# Designing a nanobody against bacterial arsenate reductase

A lysine on a helix of bacterial arsenate reductase, the target here, offers a binder two kinds of chemistry: a long hydrocarbon stem to pack against and a positive tip to pair with an acid. The site around it mixes acidic side chains, nonpolar patches and exposed backbone.

Target sequence: MLLICYPKCSTCQKAKKWLDGKDIAYTERNIAEENPTYEELKEWYEKSGLPLKKFFNTSGLLYKSMQLKDKLPGMGEEEQLKLLATDGMLVKRPLVVDGDTVLTGFREVEWTEKLLS

Starting nanobody: EVKLVESGGGLVQPGGSLRLSCAASGFTGIILLMGWYRQTPGKQRDLVADIYINGRIYYGDSVKGRFTISRDNTKNTVYLQMNSLKPEDTAVYYCAALYLGAVIARYWGQGTQVTVSS

The two are predicted to dock like this:
Amino acid sequence: MLLICYPKCSTCQKAKKWLDGKDIAYTERNIAEENPTYEELKEWYEKSGLPLKKFFNTSGLLYKSMQLKDKLPGMGEEEQLKLLATDGMLVKRPLVVDGDTVLTGFREVEWTEKLLS
Amino acid sequence: EVKLVESGGGLVQPGGSLRLSCAASGFTGIILLMGWYRQTPGKQRDLVADIYINGRIYYGDSVKGRFTISRDNTKNTVYLQMNSLKPEDTAVYYCAALYLGAVIARYWGQGTQVTVSS
């Protein structure tokens, strides 16, 4: 299982604590130092069944400074995937990739359902 | 007015080289990435190479190791060095830019023909 985090993010720390408490093994990747590539984001998006908006860090400073709330409507999916690949701080974290399971953001009920059932 | 102008296309023999240039003008916001696409008749435009604002470069599988994308220090000009050219590389080559302005949009150049034949 791949866990993509920003080390200073409190939500990422909560997710790691939850995973460790369940004895779930994972490989950690720094979202800023090894940001997701276009190829990875496209694959994960297509496997996840999630709306592409779920991959954006909508509470992040970069998302807000680029005014993406107003600009993303009307952008095609290809352009949004390329935009996400420009900076890891645009990508929602924590991000889990485990086979065909892709999770964005830590939500304990969802993670219990997808990772423990 | 946002404008992309390609140059450097032409006719070359197999195994030869060409260097394409794309100059961007009229951009008052941020160019998030620039790149090259190519198209043969009846097909969609295929990605050749992208260079991102953070310096990351991505190549299409068919051109890896043969083509090199680079950017001028001005950030508004990109180049495509095409080596070991094959007949399969024959296409119209388009410059593209993803631009962050009032909207986020992709802009295209008019294209430059590259023909590889003996």
């Amino acid at each position: 299982m791949l866990l993509i985090c920003y080390p200073k993010c409190s939500t990422c720390q909560k997710a790691k604590k939850w995973l460790d408490g369940k004895d779930i093994a994972y490989t950690e990747r720094n979202i800023a130092e090894e940001n997701p590539t276009y190829e990875e984001l496209k694959e994960w998006y297509e496997k996840s069944g999630l709306p592409l908006k779920k991959f954006f860090n909508t509470s992040g400073l970069l998302y807000k400074s680029m005014q993406l709330k107003d600009k993303l409507p009307g952008m095609g999916e290809e352009e949004q995937l390329k935009l996400l690949a420009t900076d890891g701080m645009l990508v929602k974290r924590p991000l889990v990739v485990d086979g065909d399971t892709v999770l964005t953001g830590f939500r304990e009920v969802e993670w219990t359902e997808k990772l423990l059932s | 007015e946002v404008k992309l102008v390609e140059s450097g296309g032409g006719l070359v023999q197999p195994g030869g080289s060409l260097r394409l240039s794309c100059a961007a003008s009229g951009f008052t916001g941020i160019i998030l990435l620039m790149g090259w696409y190519r198209q043969t008749p009846g097909k969609q435009r295929d990605l050749v190479a992208d260079i991102y604002i953070n310096g990351r470069i991505y190549y299409g599988d068919s051109v890896k190791g043969r083509f090199t994308i680079s950017r001028d220090n001005t950030k508004n000009t990109v180049y495509l060095q095409m080596n070991s050219l094959k007949p399969e590389d024959t296409a119209v080559y388009y410059c593209a830019a993803l631009y962050l302005g009032a909207v986020i949009a992709r802009y295209w150049g008019q294209g430059t023909q590259v023909t590889v034949s003996s």

All structures and outcomes here are computed predictions, with nothing measured at the bench. Residues are numbered sequentially along each chain, not by an antibody scheme.

That lysine is target K82, initially met by binder L33 and D50. The binder's CDR2 loop lies along target N35 to E39, A85 and T86, while CDR3 reaches M66, K71, M75 and E79. Each step makes one or two swaps in the working design, the best binder so far, and is compared with it.

Step 1. Y52->F and R56->S, both in CDR2, together score far above the starting nanobody. Without its hydroxyl, the ring at 52 keeps target A85 and trades T86 for Y38 and K82, whose ring and stem suit a nonpolar partner. Serine gives up arginine's hydrogen bonds to target N35 and P36 and its packing on T37. Binder I53 and N54 now rest on T86 and N54 bonds to the A85 backbone, while binder R106 stops packing on K82. Better seating of the loop may explain the gain, though neither swap can be credited alone. Both are carried forward.

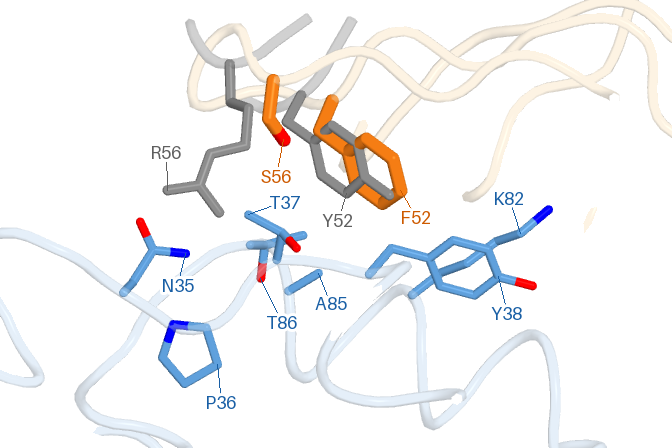
Y52->F and R56->S near target N35 to Y38, K82, A85 and T86, with old side chains gray, new ones orange and target residues blue. Throughout, dashed lines are the polar contacts of just the one model drawn; the text follows the consensus of the predictions, so the two can differ.

Step 2. F52->L has a large negative predicted effect. Phenylalanine lies against target Y38, K82 and A85, but the leucine variant cannot be placed reliably, so there are no new contacts to explain the drop. F52 stays.

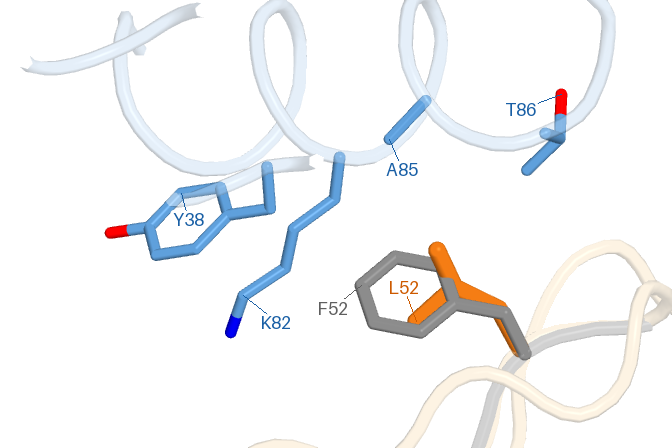
F52->L beside target Y38, K82, A85 and T86.

Step 3. With S56->Q, the predicted effect is positive. Serine has no lasting contact, whereas glutamine lies against target T37 and hydrogen-bonds to the backbone of Y38 and A85. Its longer, amide-tipped side chain appears to bridge two stretches of the target that serine cannot span. Q56 joins the working design.

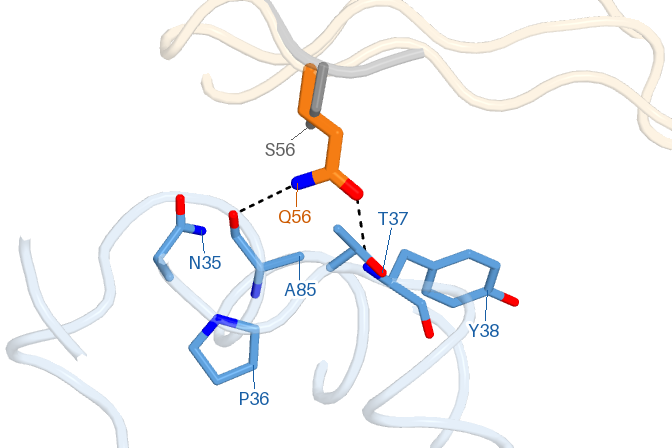
S56->Q with target N35 to Y38 and A85.

Step 4. L33->F in CDR1, paired with F52->L, scores far below the working design. F33 touches target E79 as well as K82, while L52 leaves Y38 and K82 to sit on A85 and T86. Binder Y58 gains a hydrogen bond to the Y38 backbone, but binder N54 and G101 lose theirs to T86 and K71, and binder L98 comes off E79. Such scattered losses suggest a shifted fit. Neither swap is kept.

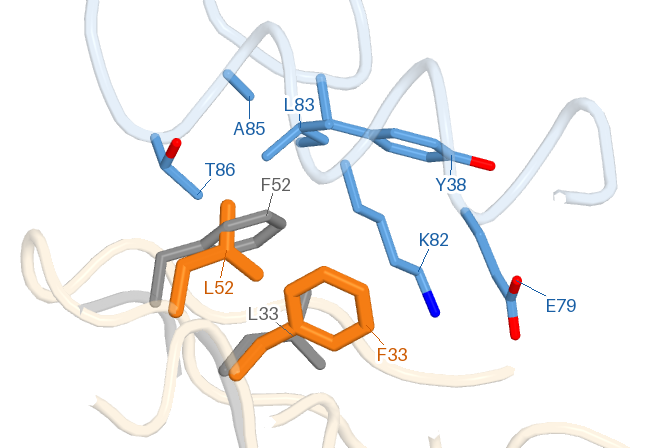
L33->F and F52->L among target Y38, E79, K82, L83, A85 and T86.

Step 5. Y58->V in CDR2 scores above the working design. Tyrosine covers target Y38 and E39, while valine touches only Y38, and binder R106 stops packing against E79 but keeps its salt bridge. A compact nonpolar group may fit more easily beside Y38, although the contacts alone do not explain the gain. V58 is carried forward.

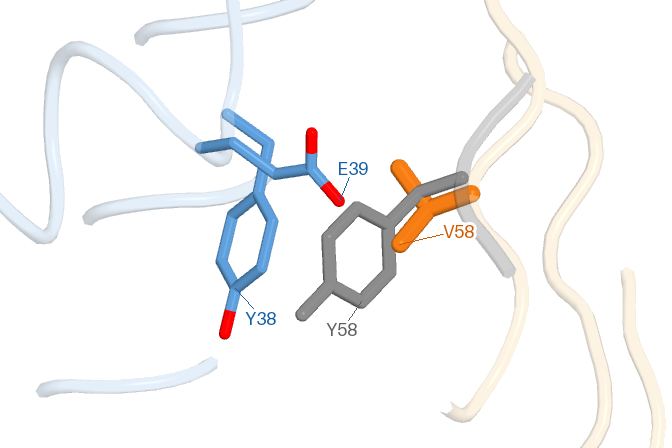
Y58->V next to target Y38 and E39.

Step 6. For L33->F alone, the predicted effect is strongly negative. Either side chain rests on target K82, but with phenylalanine, binder L98 loses its contact with target E79, as in step 4. The rigid ring may be too bulky here, disturbing the neighboring CDR3. L33 is retained.

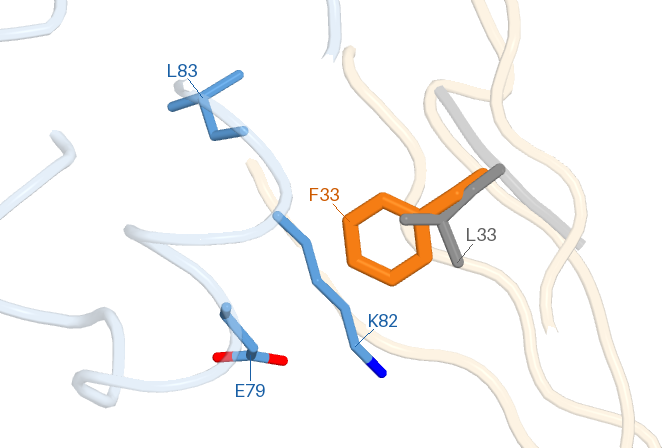
L33->F near target E79, K82 and L83.

Step 7. I104->L in CDR3 scores below the working design. Both isomers contact target K71 and M75, yet binder L98 again parts from target E79. Since size and hydrophobicity hardly change, isoleucine's branch close to the backbone may help shape the loop. The swap is dropped.

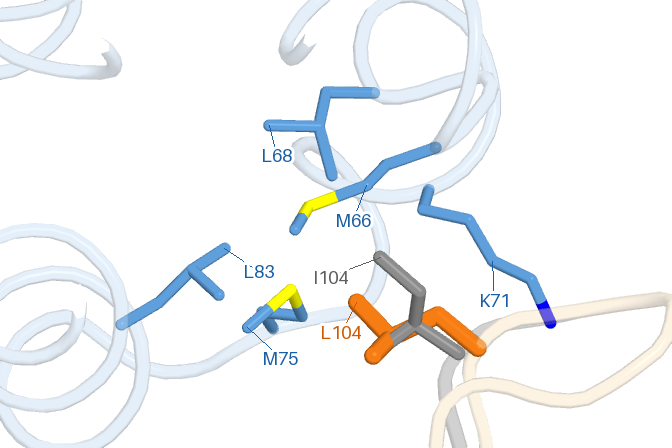
I104->L near target M66, L68, K71, M75 and L83, with the old binder laid onto the new pose.

Step 8. Combining L33->F with Q56->R has a large negative predicted effect. No dependable pose emerges, so the fate of the packing on target K82 and the backbone bonds to Y38 and A85 is unknown. L33->F is already costly alone, which leaves arginine's share unclear. Both swaps are discarded.

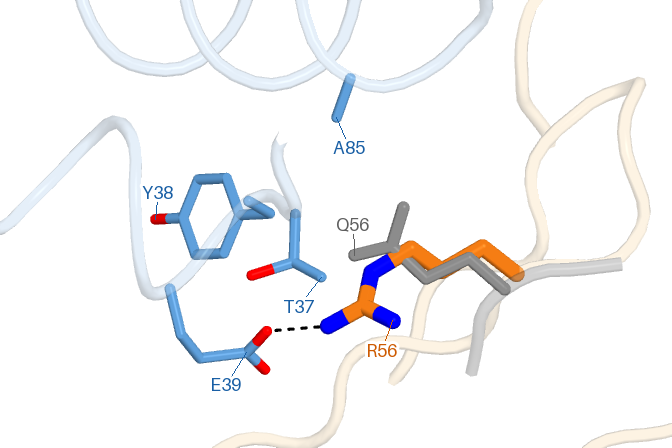
Q56->R beside target T37, Y38, E39 and A85.

Step 9. N54->D in CDR2 and I104->L together score far below the working design. The variant's placement is too uncertain to read contacts from. N54 had bonded to the backbone of target A85 and T86, and aspartate cannot donate hydrogen bonds as an amide does. That could add to the cost of I104->L, but it is not tested alone. N54 and I104 remain.

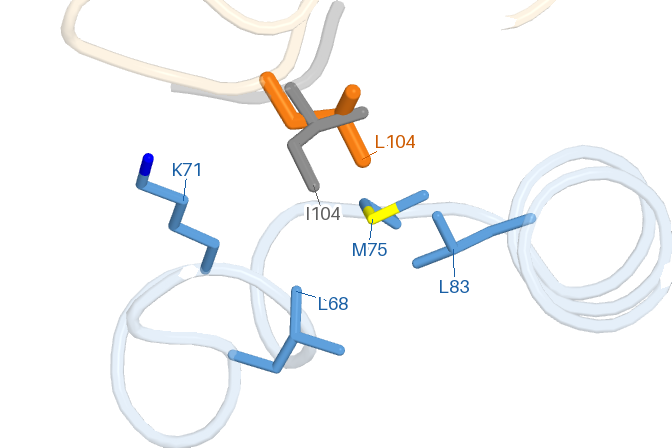
I104->L near target L68, K71, M75 and L83, with the variant laid onto the earlier design's pose.

Step 10. The predicted effect of F52->E is strongly negative. The variant finds no reliable position on the target. An acid might seem a natural partner for target K82, but binder D50 already fills that role, and replacing the ring beside target Y38 and A85 probably puts a charge where nonpolar packing is preferred. F52 is kept.

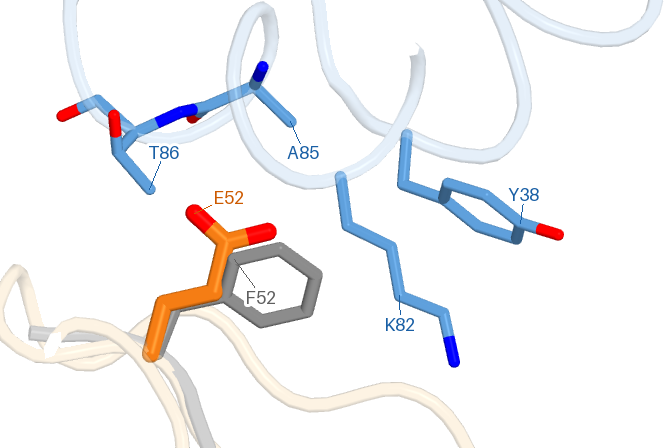
F52->E near target Y38, K82, A85 and T86, with the variant laid onto the earlier design's pose.

Step 11. Q56->S scores far below the working design. Serine only grazes target A85, giving up the T37 contact and the backbone hydrogen bonds. Binder F52 also slips from target Y38 toward T86, and binder L100 picks up K71. Together with step 3, this suggests that glutamine's reach holds CDR2 in place. Q56 stays.

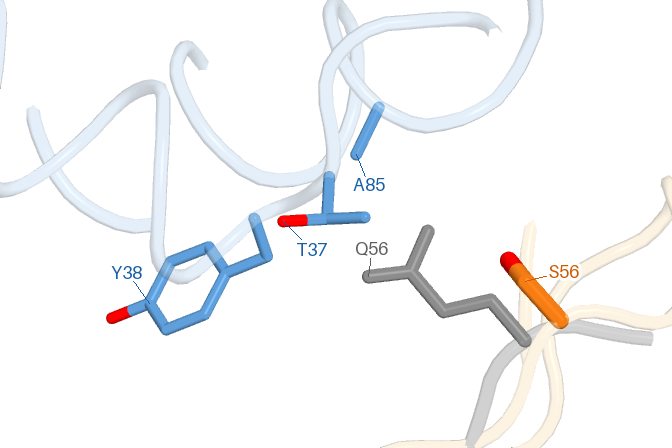
Q56->S with target T37, Y38 and A85.

Step 12. L32->N in CDR1 has a large negative predicted effect. Leucine makes a hydrophobic contact with target L83, which a polar amide would probably replace poorly. The variant yields no trustworthy pose to confirm this, and it is set aside.

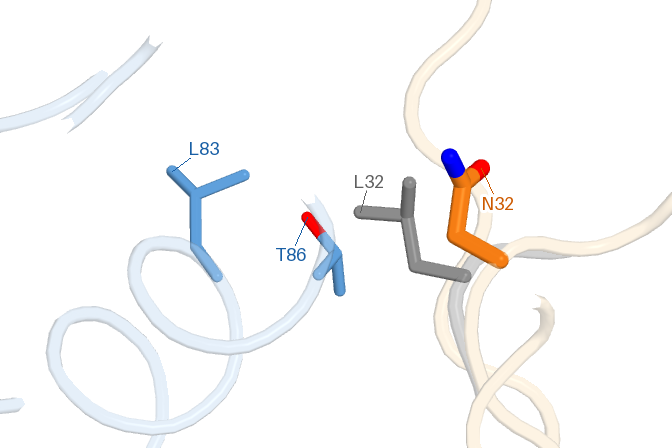
L32->N beside target L83 and T86.

Step 13. With D50->S in CDR2 and R106->Q in CDR3, the binder scores far below the working design. S50 loses the salt bridge to target K82 and finds no stable partner. Q106 loses the one to target E79, merely brushing it and K82. Removing arginine's positive charge from near K82 apparently does not compensate, though the cost cannot be divided between the swaps. Neither is kept.

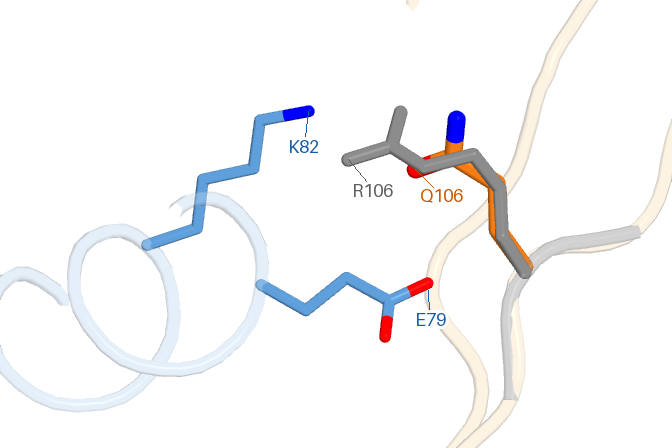
R106->Q near target E79 and K82.

Step 14. F52->L, now with Q56 and V58 present, scores about level with the working design. Leucine rests on target A85 and T86 instead of Y38, K82 and A85. The contrast with step 2 suggests that the newer CDR2 residues make the ring less necessary, so a swap's effect can depend on its neighbors. With no gain, F52 remains.

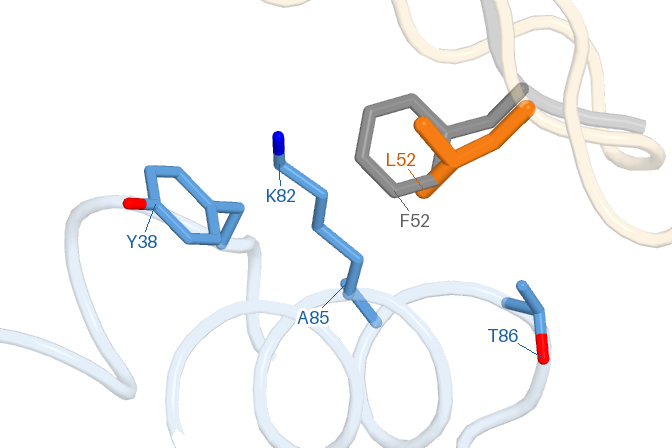
F52->L among target Y38, K82, A85 and T86.

Step 15. For V58->Y with L100->Y in CDR3, the predicted effect is roughly neutral. Y58 regains target E39. Y100 keeps leucine's contact with target M66, hydrogen-bonds to its backbone and reaches K71, which also bonds to the backbone of binder A102. These additions may offset the reversal of step 5, but L100->Y is not tested alone. The working design is unchanged.

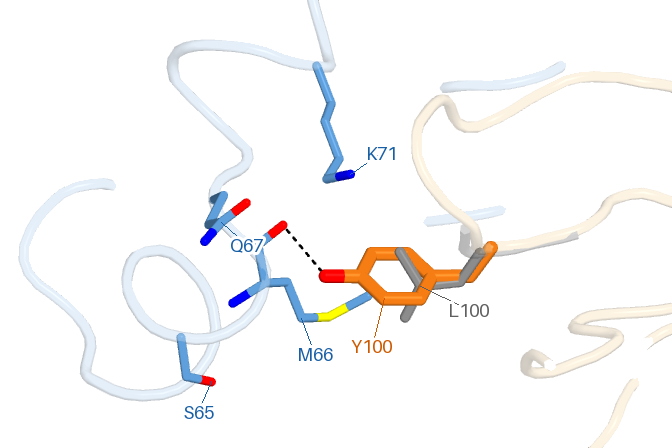
L100->Y near target S65, M66, Q67 and K71.

Step 16. A102->D in CDR3 scores about the same as the working design. Both residues only skim target K71, and the acid forms no salt bridge, probably because it sits at the rim of the interface. A102 stays.

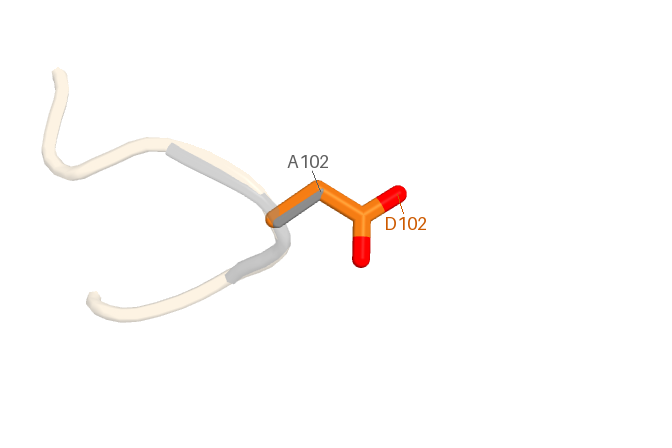
A102->D, with no target residue close enough to be drawn.

The best design overall is the one from step 5, which differs from the start by Y52->F, R56->Q and Y58->V. It scores far above the starting nanobody, and its interface is predicted with confidence.

Final nanobody: EVKLVESGGGLVQPGGSLRLSCAASGFTGIILLMGWYRQTPGKQRDLVADIFINGQIVYGDSVKGRFTISRDNTKNTVYLQMNSLKPEDTAVYYCAALYLGAVIARYWGQGTQVTVSS

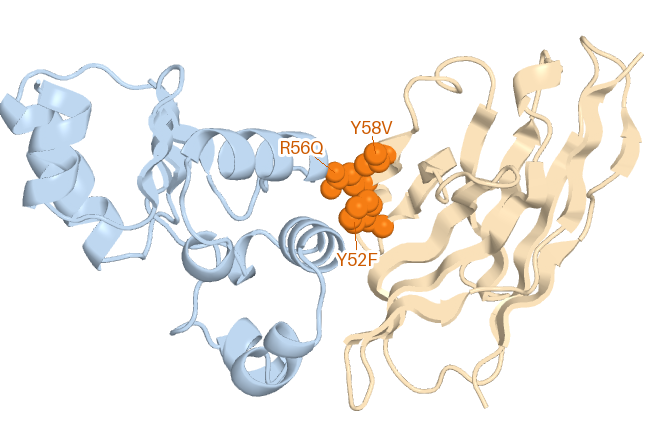
The final complex, with the target pale blue, the binder pale orange and the side chains that differ from the start as orange spheres.

The predictions favor a binder that meets both parts of target K82, with L33 and F52 packing against it while D50 and framework Y37 supply a salt bridge and a hydrogen bond. They favor a long amide, binder Q56, reaching the backbone of target Y38 and A85, and a compact V58 against Y38. Binder L32 on target L83 and binder I104 on K71 and M75 provide the preferred aliphatic contacts. The binder's N54 amide, its D50 acid and the R106 charge facing target E79 also seem worth keeping, though that evidence comes from paired swaps.

On the binder, the predictions argue against a bulky ring at 33, a polar residue at 32, an acid at 52, a short side chain at 56, leucine at 104 and removing both salt bridges. Leucine at 52 is tolerated only in the design carrying Q56 and V58, so phenylalanine is the safer predicted choice.